The target was a bacterial protein of the polyketide cyclase / dehydrase and lipid transport family.

Target sequence: MHLLVEKTVSIHRPVQAVFGYVSNMEQFGEWFPGVLSIESLGALAHGQPGKEYLETVAVPFRGRRQVTLQVREARAPGFFATEGRFLPLLPRMEISLHATAPQSCELTWRMYSRSQSLAVRCLVLPLARRVMQRRAGRGLAALKARMEGAAGT

Starting minibinder sequence: QRFLSRRERERRRRRRRRLARRFLDSPDFVAAIARAIRRLLRLDRRRREEEEEREEENEDAEERDEEADEEDERLEREILGFILFLIYELMN

Folding the sequences together gives this model.
């Protein structure tokens, strides 16, 4: 796998509350940029390994794309991972959490590409790293603001 | 950090989007990217075929070549589209 981005943010909310929010992928587009919609597939609950979602993203000049996401790991409240069936990137997202105090935690967001292609590695990944680092920075800032400012989500 | 007004930042962003659109619609630029993708996909396929020859012999090589050609064409379109999207995002 190829690491695209790794960023950490401090959130002044209990780790369990943050995990509950970020492990519900239907809410992913509320804080991460570029997501038009995301819907559950099947009957599994949020935060369960094997649960799938259908994500719709905007792609300028290409219209809209759909991406199937699957929860690969979920260990509440500390770790959550999804993988997408999206050529050419084949993304894997990881969220690590640990409590720093009863009302505070640190969240580390990681994204990887699972692709084995030289074409992807040489042409796509340099650009994707830059774009995803920008998106992760904005996304984590929005997540922090939502979790810390929302009084009744 | 530049001390620009919100309106001035918005005008600069709109101008960048127009320039990005014009540039990314260039047939010569798009064709150059497509050629680079095809070259690297052919290299990827050759590496896979060499690995398969070392591990197993397979008598259905012609059928695999046709399926590989179709897959490479699909991958080229997906990679090209994604690269153009990424370039647009970086210019804006």
């Amino acid at each position: 796998m190829h690491l695209l981005v790794e960023k950490t943010v401090s959130i002044h909310r209990p780790v369990q509350a943050v995990f509950g929010y970020v492990s519900n992928m239907e809410q992913f587009g509320e804080w991460f940029p570029g997501v038009l919609s995301i819907e559950s597939l099947g009957a599994l609950a949020h935060g369960q390994p094997g649960k799938e979602y259908l994500e719709t993203v905007a792609v300028p000049f290409r219209g809209r794309r759909q991406v199937t996401l699957q929860v690969r790991e979920a260990r509440a409240p500390g770790f959550f991972a999804t993988e997408g069936r999206f050529l050419p990137l084949l993304p894997r997202m990881e969220i690590s959490l640990h409590a720093t105090a009863p009302q505070s935690c640190e969240l580390t967001w990681r994204m990887y590409s699972r692709s084995q292609s030289l074409a992807v590695r040489c042409l796509v990944l340099p650009l994707a790293r830059r774009v995803m680092q920008r998106r992760a920075g904005r996304g984590l800032a929005a997540l922090k603001a939502r979790m810390e400012g929302a009084a009744g989500t | 950090q530049r001390f620009l007004s919100r309106r001035e930042r918005e005008r600069r962003r709109r101008r960048r989007r127009r320039l990005a659109r014009r540039f990314l619609d260039s047939p010569d630029f798009v064709a150059a990217i497509a050629r680079a993708i095809r070259r690297l996909l052919r290299l990827d396929r050759r590496r896979r075929e060499e690995e398969e020859e070392r591990e197993e012999e397979n008598e259905d090589a012609e059928e695999r070549d046709e399926e590989a050609d179709e897959e490479d064409e699909r991958l080229e379109r997906e990679i090209l589209g994604f690269i153009l999207f990424l370039i647009y995002e970086l210019m804006n």

All structures and binding outcomes described here were predicted by computation, and none was measured in an experiment.

Trial 1 made Leu40Phe + Glu78Tyr + Ile83Tyr + Leu90Ser in the binder. Leu40, in helix 2, lay against target Ala119 and Leu123. In helix 3, Glu78 formed a salt bridge with target Arg65, Ile83 touched target Leu123 and Val124, and Leu90 met target Leu127, Arg130, Val131 and Arg134. Predicted affinity fell, and the starting design was retained. The new aromatic rings all found partners, but Ser90 only grazed target Val131. Lost nonpolar contact there may have contributed, although no mutation was tested separately.

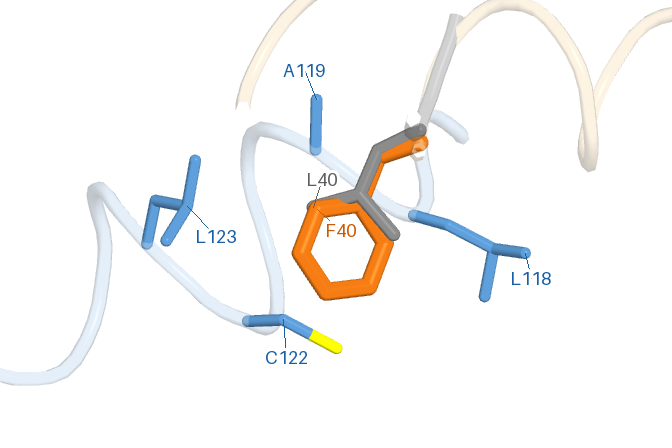
Leu40Phe is shown with the old side chain in gray, the new one in orange, and target Leu118, Ala119, Cys122 and Leu123 in blue. In every panel, a dashed line is a polar contact in that particular model; some don't hold up in repeat predictions, and the text doesn't count them.

Trial 2 tested Arg21Tyr in helix 1, where the arginine rested on target Phe61. Predicted affinity was about the same, so the mutation was not kept. Tyrosine touched the same ring, suggesting that either side chain could cover this part of the target's loop.

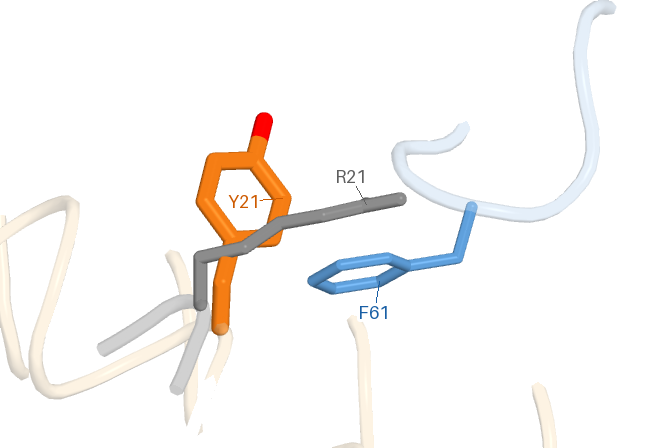
Arg21Tyr is shown beside target Phe61.

Trial 3 introduced Glu78Met at the helix 3 glutamate that paired with target Arg65. The calculation had no real preference, and the starting design stayed. Methionine gave up the salt bridge and leaned on target Leu87. Either the nonpolar contact compensated, or the charge pair was worth little, as is common near solvent.

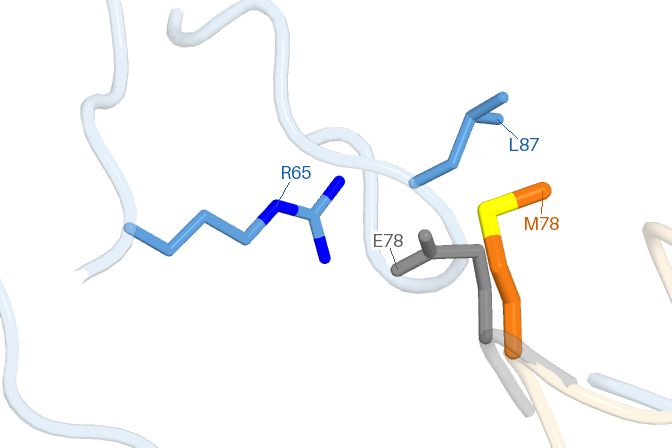
Glu78Met is shown with target Arg65 and Leu87.

Trial 4 made Leu84Ala in helix 3, shortening a side chain that only brushed target Arg62. By the model, the design was about as likely to bind as before, and it was set aside. Alanine had no persistent target contact, so the leucine had probably contributed little.

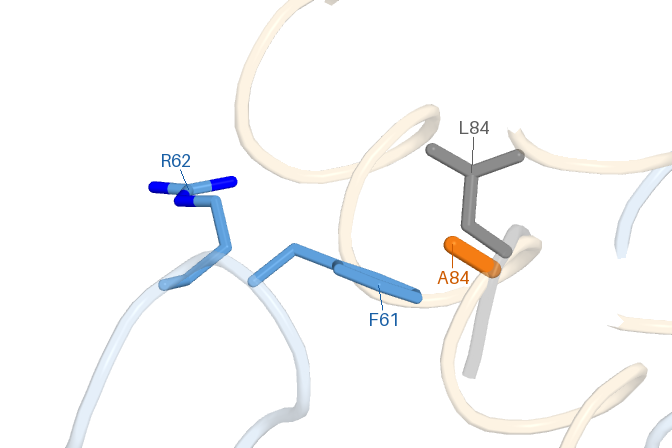
Leu84Ala is shown near target Phe61 and Arg62.

Trial 5 tested Leu84Arg at the same position, with its glancing contact to target Arg62. Predicted affinity rose, and this became the best design so far. Arg84 lay against target Phe61, while binder Glu78 and Ile87 gained contacts with target Leu87 and Leu127, respectively. Arginine's long chain and flat, charged tip suit an aromatic ring, which may explain why it added something that leucine and alanine did not.

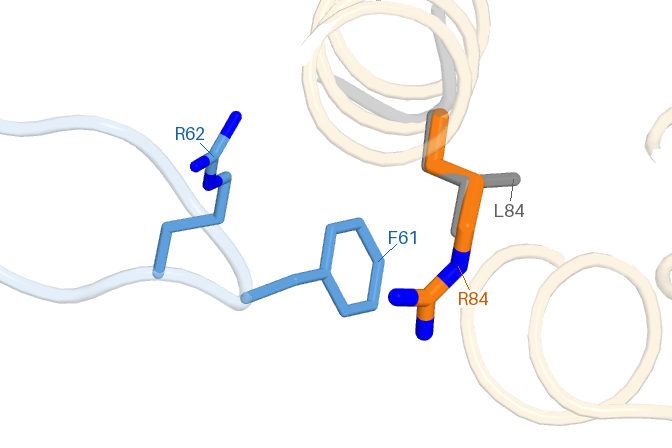
Leu84Arg is shown near target Phe61 and Arg62.

Trial 6, with Arg84 now in place, made Tyr88Phe in helix 3, where the tyrosine covered target Pro60 and Phe61. Predicted affinity hardly moved, and the mutation was not adopted. Phenylalanine preserved both contacts, implying that the hydroxyl group was dispensable.

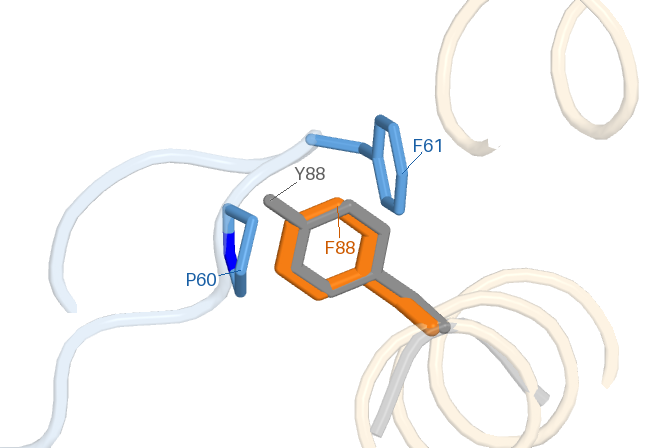
Tyr88Phe is shown with target Pro60 and Phe61.

Trial 7 changed that same neighbor of target Pro60 and Phe61 through Tyr88Lys. The mutation was predicted to diminish binding and was dropped. Lysine made no lasting contact with the target. Taken with the previous trial, this suggested that the loop needed a broad ring here, which a flexible, charged chain could not replace.

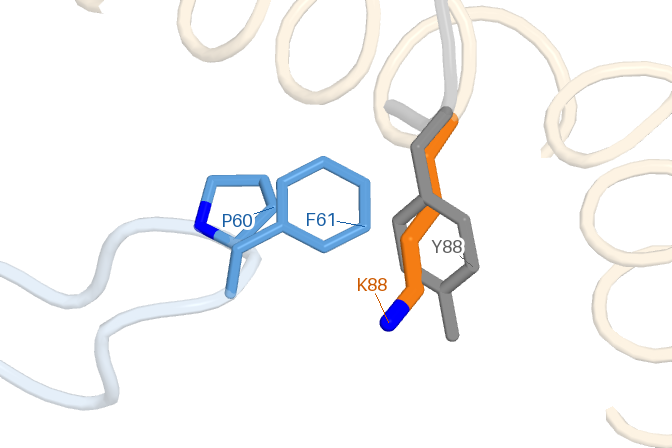
Tyr88Lys is shown with target Pro60 and Phe61.

Trial 8 combined Arg21Tyr + Arg47Tyr + Glu78Phe + Phe85Arg. Arg21 touched target Phe61, and Arg47, in helix 2, touched target Leu118. Glu78 by now paired with target Arg62 and Arg65, while Phe85, in helix 3, rested on target Val59 and Pro60. The calculation disfavored the set, and it was discarded. Tyr47 lost hold of the target and Phe78 could form no salt bridges, whereas Tyr21 and Arg85 kept the old partners. Placing Arg85 near the target's own arginines may also have been costly.

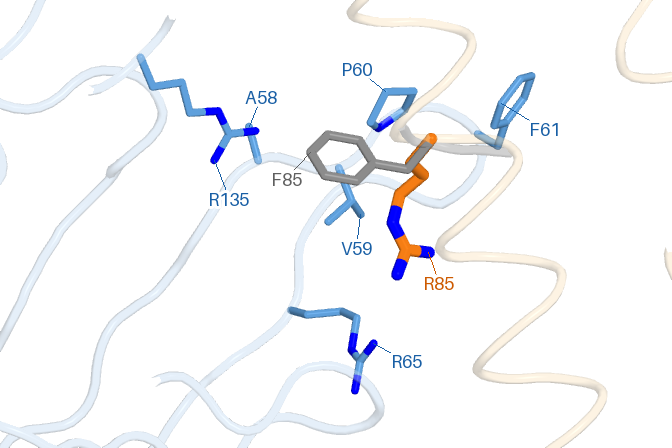
Phe85Arg is shown among target Ala58, Val59, Pro60, Phe61, Arg65 and Arg135.

Trial 9 made Gly81Asp + Phe82Met + Phe85Asp + Tyr88Phe, all in helix 3. Gly81 scarcely reached target Arg62, and Phe82 sat among target Phe86, Pro88, Leu89 and Val124. Phe85 and Tyr88 together covered target Val59 through Phe61. The result was more likely to bind, by the model, and became the best design so far, carrying these mutations forward with Arg84.

Asp81 touched target Phe61 and Arg62, Met82 kept its predecessor's partners and added target Arg62, and Phe88 held the same contacts as tyrosine. Asp85 lay along target Val59 through Arg62 and hydrogen-bonded to the Phe61 backbone. Binder Arg21 also gained a hydrogen bond to the backbone of target Pro60. The acidic side chains plausibly suited this arginine-bearing stretch, but the gain could be assigned only to the whole set.

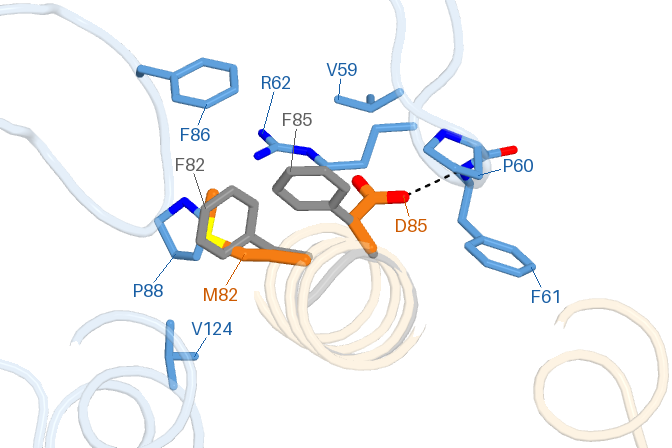
Phe82Met and Phe85Asp are shown with target Val59, Pro60, Phe61, Arg62, Phe86, Pro88 and Val124.

Trial 10 tested Leu24Lys + Ala36Thr + Leu40Phe + Ile83Arg. Leu24, in helix 1, touched target Phe61. Ala36, in helix 2, skimmed target Leu123, which binder Leu40 and Ile83 contacted more fully. Predicted affinity fell sharply, and nothing was kept. Thr36 and Phe40 met the target helix, but Lys24 lost target Phe61, as did binder Arg21 and Asp81. Arg83 hydrogen-bonded to the backbone of target Leu123, yet its charge sat among leucines. Putting charges at nonpolar contacts was a likely source of the penalty.

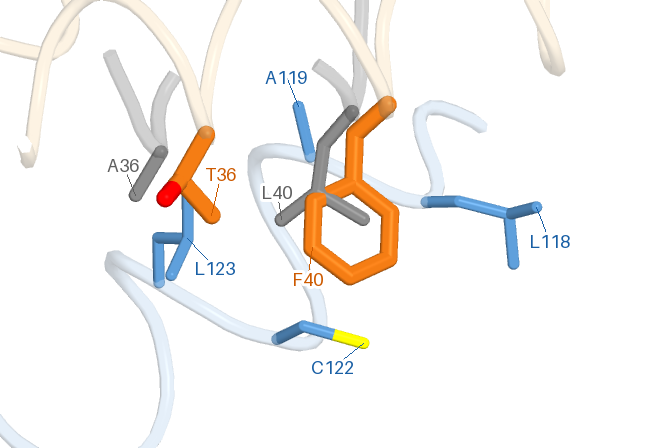
Leu40Phe and Ala36Thr are shown with target Leu118, Ala119, Cys122 and Leu123.

Trial 11 introduced Arg21Leu + Ala36Leu + Asp44Met + Asp85Glu. Arg21 and Asp85 hydrogen-bonded to the backbone of target Pro60 and Phe61, respectively, and Ala36 lay just within reach of target Leu123. Asp44, in helix 2, hydrogen-bonded to target Ser117 and the backbone of Leu118 and Ala119. By the model, this design was less likely to bind, and it was rejected. All those hydrogen bonds disappeared. Leu36 settled against target Leu123 and Glu85 formed a salt bridge with target Arg65, but these gains apparently could not make up the loss.

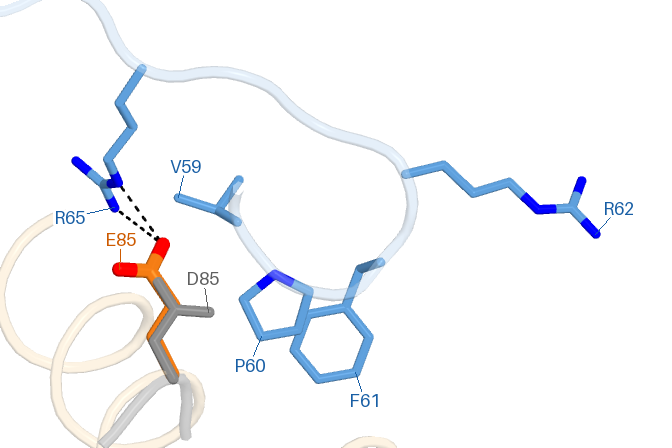
Asp85Glu is shown with target Val59, Pro60, Phe61, Arg62 and Arg65.

Trial 12 made Leu75Phe + Glu78Met + Phe88Glu + Glu89Thr in helix 3. Leu75 had no stable partner at this stage, Glu78 paired with target Arg62 and Arg65, and Phe88 covered target Pro60 and Phe61. Glu89 touched target Val131 and formed a salt bridge with Arg135. The combination was predicted to diminish binding and was left behind. Phe75 reached target Pro88, Ser117 and Val120, but Glu88 lost target Phe61, and Met78 and Thr89 lacked the salt bridges. Removing the ring at binder position 88 was a plausible cause, given trial 7.

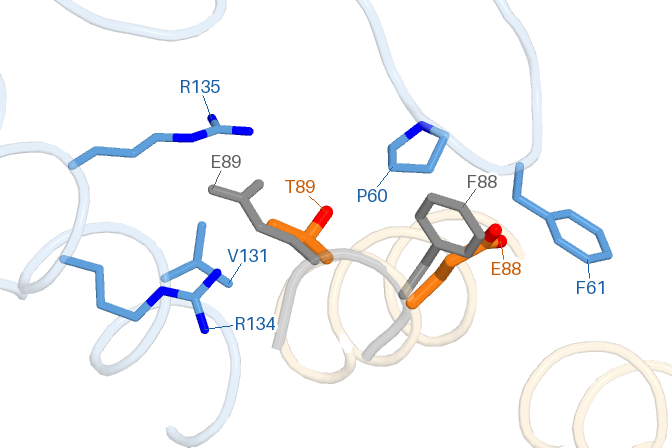
Glu89Thr and Phe88Glu are shown with target Pro60, Phe61, Val131, Arg134 and Arg135.

Trial 13 tested Asp44Ile alone, replacing the aspartate that hydrogen-bonded to target Ser117, Leu118 and Ala119. Predicted affinity fell, so Asp44 stayed. Isoleucine still touched target Leu118 and Ala119 but made no hydrogen bonds, and binder Leu41 and Arg47 lost their nearby contacts. The first turn of a helix exposes backbone NH groups, and the aspartate probably capped the target helix there in a way that neither isoleucine nor methionine could.

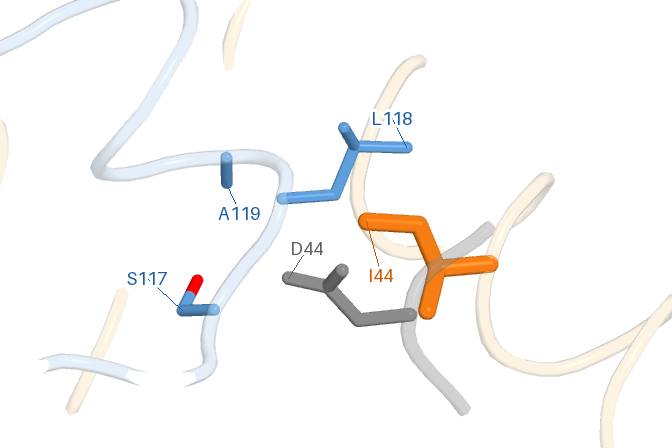
Asp44Ile is shown with target Ser117, Leu118 and Ala119.

Trial 14 made Glu78Asp, shortening the acid that paired with target Arg62 and Arg65. The calculation neither favored nor disfavored it, and glutamate was retained. Asp78 lost the salt bridges and only grazed target Leu87 and Pro88, while binder Asp81 took up a salt bridge with target Arg62. That exchange may have compensated, and as in trial 3, the charge pairs at position 78 appeared replaceable.

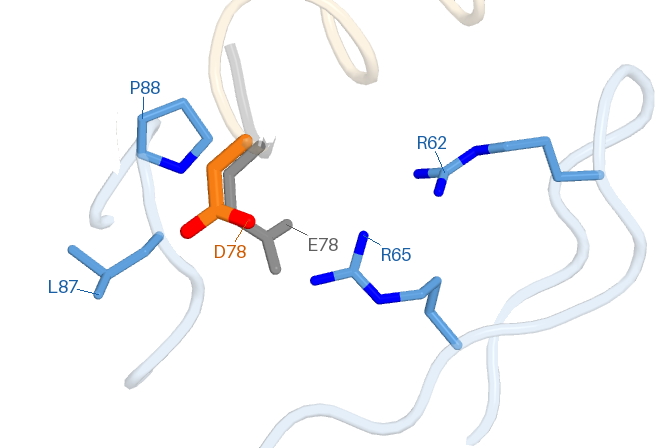
Glu78Asp is shown with target Arg62, Arg65, Leu87 and Pro88.

Trial 15 combined Leu41Arg + Met82Gln + Arg84Tyr + Asp85Glu. Leu41, in helix 2, touched target Ala119, Met82 occupied the patch around target Phe86 and Leu89, and Arg84 and Asp85 engaged target Phe61. The set was strongly disfavored by the calculation and was discarded. Arg41 still reached target Ala119, but Gln82 kept only target Pro88 and Val124, Tyr84 had no consistent partner, and Glu85 lacked the backbone hydrogen bond. Glutamine was perhaps too polar for its patch, and glutamate too long to reproduce the aspartate's geometry.

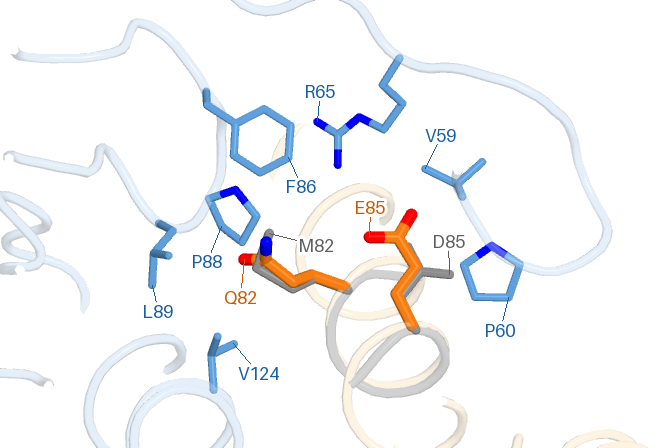
Met82Gln and Asp85Glu are shown with target Val59, Pro60, Arg65, Phe86, Pro88, Leu89 and Val124.

Trial 16 tested Phe3Trp in a loop near the binder's N terminus, where phenylalanine had no regular contact with the target. Predicted affinity was essentially unchanged, and the mutation was not kept. Tryptophan also stayed clear of the target, presumably too distant for its larger ring to matter.

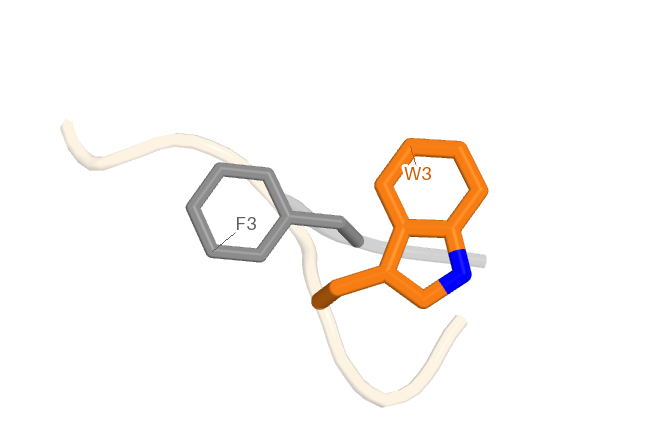
Phe3Trp is shown with no target residue near enough to be drawn.

Trial 17 introduced Arg21Leu + Leu24Met + Arg84Met + Glu89Lys. Arg21, Leu24 and Arg84 surrounded target Phe61, and Glu89 paired with target Arg135. The design was far less likely to bind, by the model, and was dropped. Leu21 and Met24 still touched target Phe61, but Met84 did not, and the hydrogen bonds from binder positions 21 and 85 to that loop vanished. Lys89 put a positive charge beside target Arg135. Repulsion and a looser hold on the loop may both have contributed.

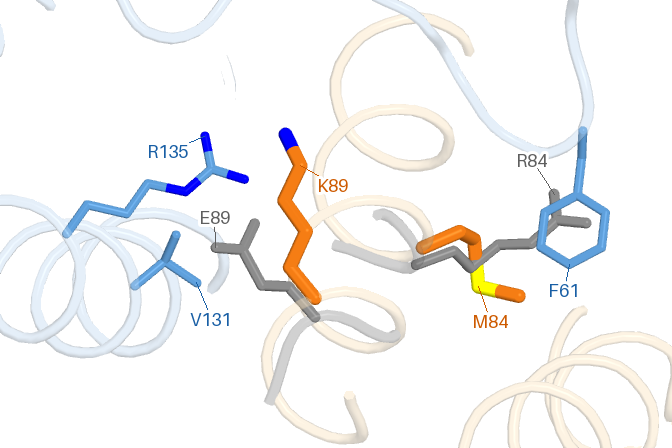
Glu89Lys and Arg84Met are shown with target Phe61, Val131 and Arg135.

Trial 18 made Leu40Asp + Leu75Ile + Ile79Leu + Phe88Val. Leu40 touched target Ala119 and Leu123, Leu75 had no settled contact, Ile79 in helix 3 met target Pro88 and Val120, and Phe88 covered target Pro60 and Phe61. Predicted affinity fell steeply, and the mutations were rejected. The binder could not be placed reliably on the target, so contacts could not explain the result. A charge at nonpolar position 40 and the missing ring at 88 were possible causes.

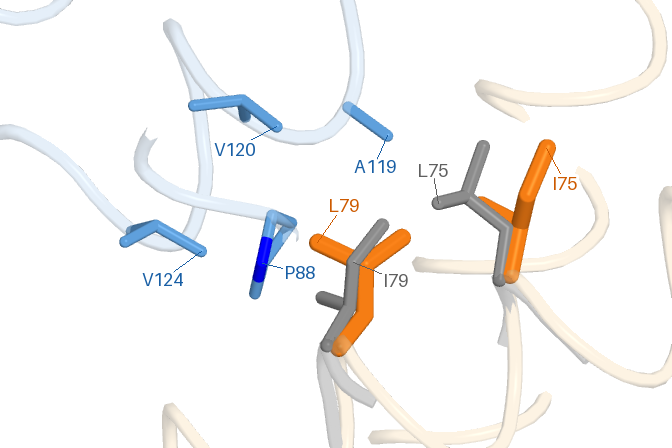
Ile79Leu and Leu75Ile are shown with target Pro88, Ala119, Val120 and Val124.

The best design overall came from trial 9 and carried Gly81Asp + Phe82Met + Leu84Arg + Phe85Asp + Tyr88Phe. Its predicted affinity was higher than that of the starting design, and its interface was modelled with confidence.

Final minibinder sequence: QRFLSRRERERRRRRRRRLARRFLDSPDFVAAIARAIRRLLRLDRRRREEEEEREEENEDAEERDEEADEEDERLEREILDMIRDLIFELMN

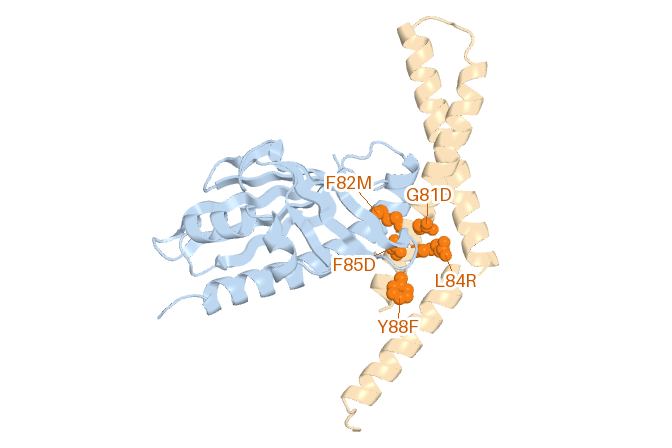
The whole final complex is shown with the target in pale blue, the binder in pale orange, and side chains that differ from the start as orange spheres.

The predictions favored a binder that enclosed the target's Pro60 and Phe61 loop and capped the target helix beginning at Leu118. Single mutations gave the clearest evidence, supporting arginine at binder position 84, an aromatic ring at 88 and a hydrogen-bonding aspartate at 44. Aspartates at 81 and 85 and methionine at 82 were favored as part of a group.

With less certainty, the combined mutations supported keeping nonpolar side chains at binder position 24, against target Phe61, and at 40, 83 and 90, along the target helix. They also supported an acid at 89, facing target Arg135. Binder Ile37, Leu86 and Ile87 lined that helix too but were never varied. Positions 3, 21 and 78 tolerated the single substitutions tried, without predicted gain, although 21 was tested alone only before it acquired its hydrogen bond.

The calculations argued against putting charges into the nonpolar contacts, placing positive charge opposite target Arg135, removing the ring at 88, or trading hydrogen bonds to the target's backbone for hydrophobic bulk.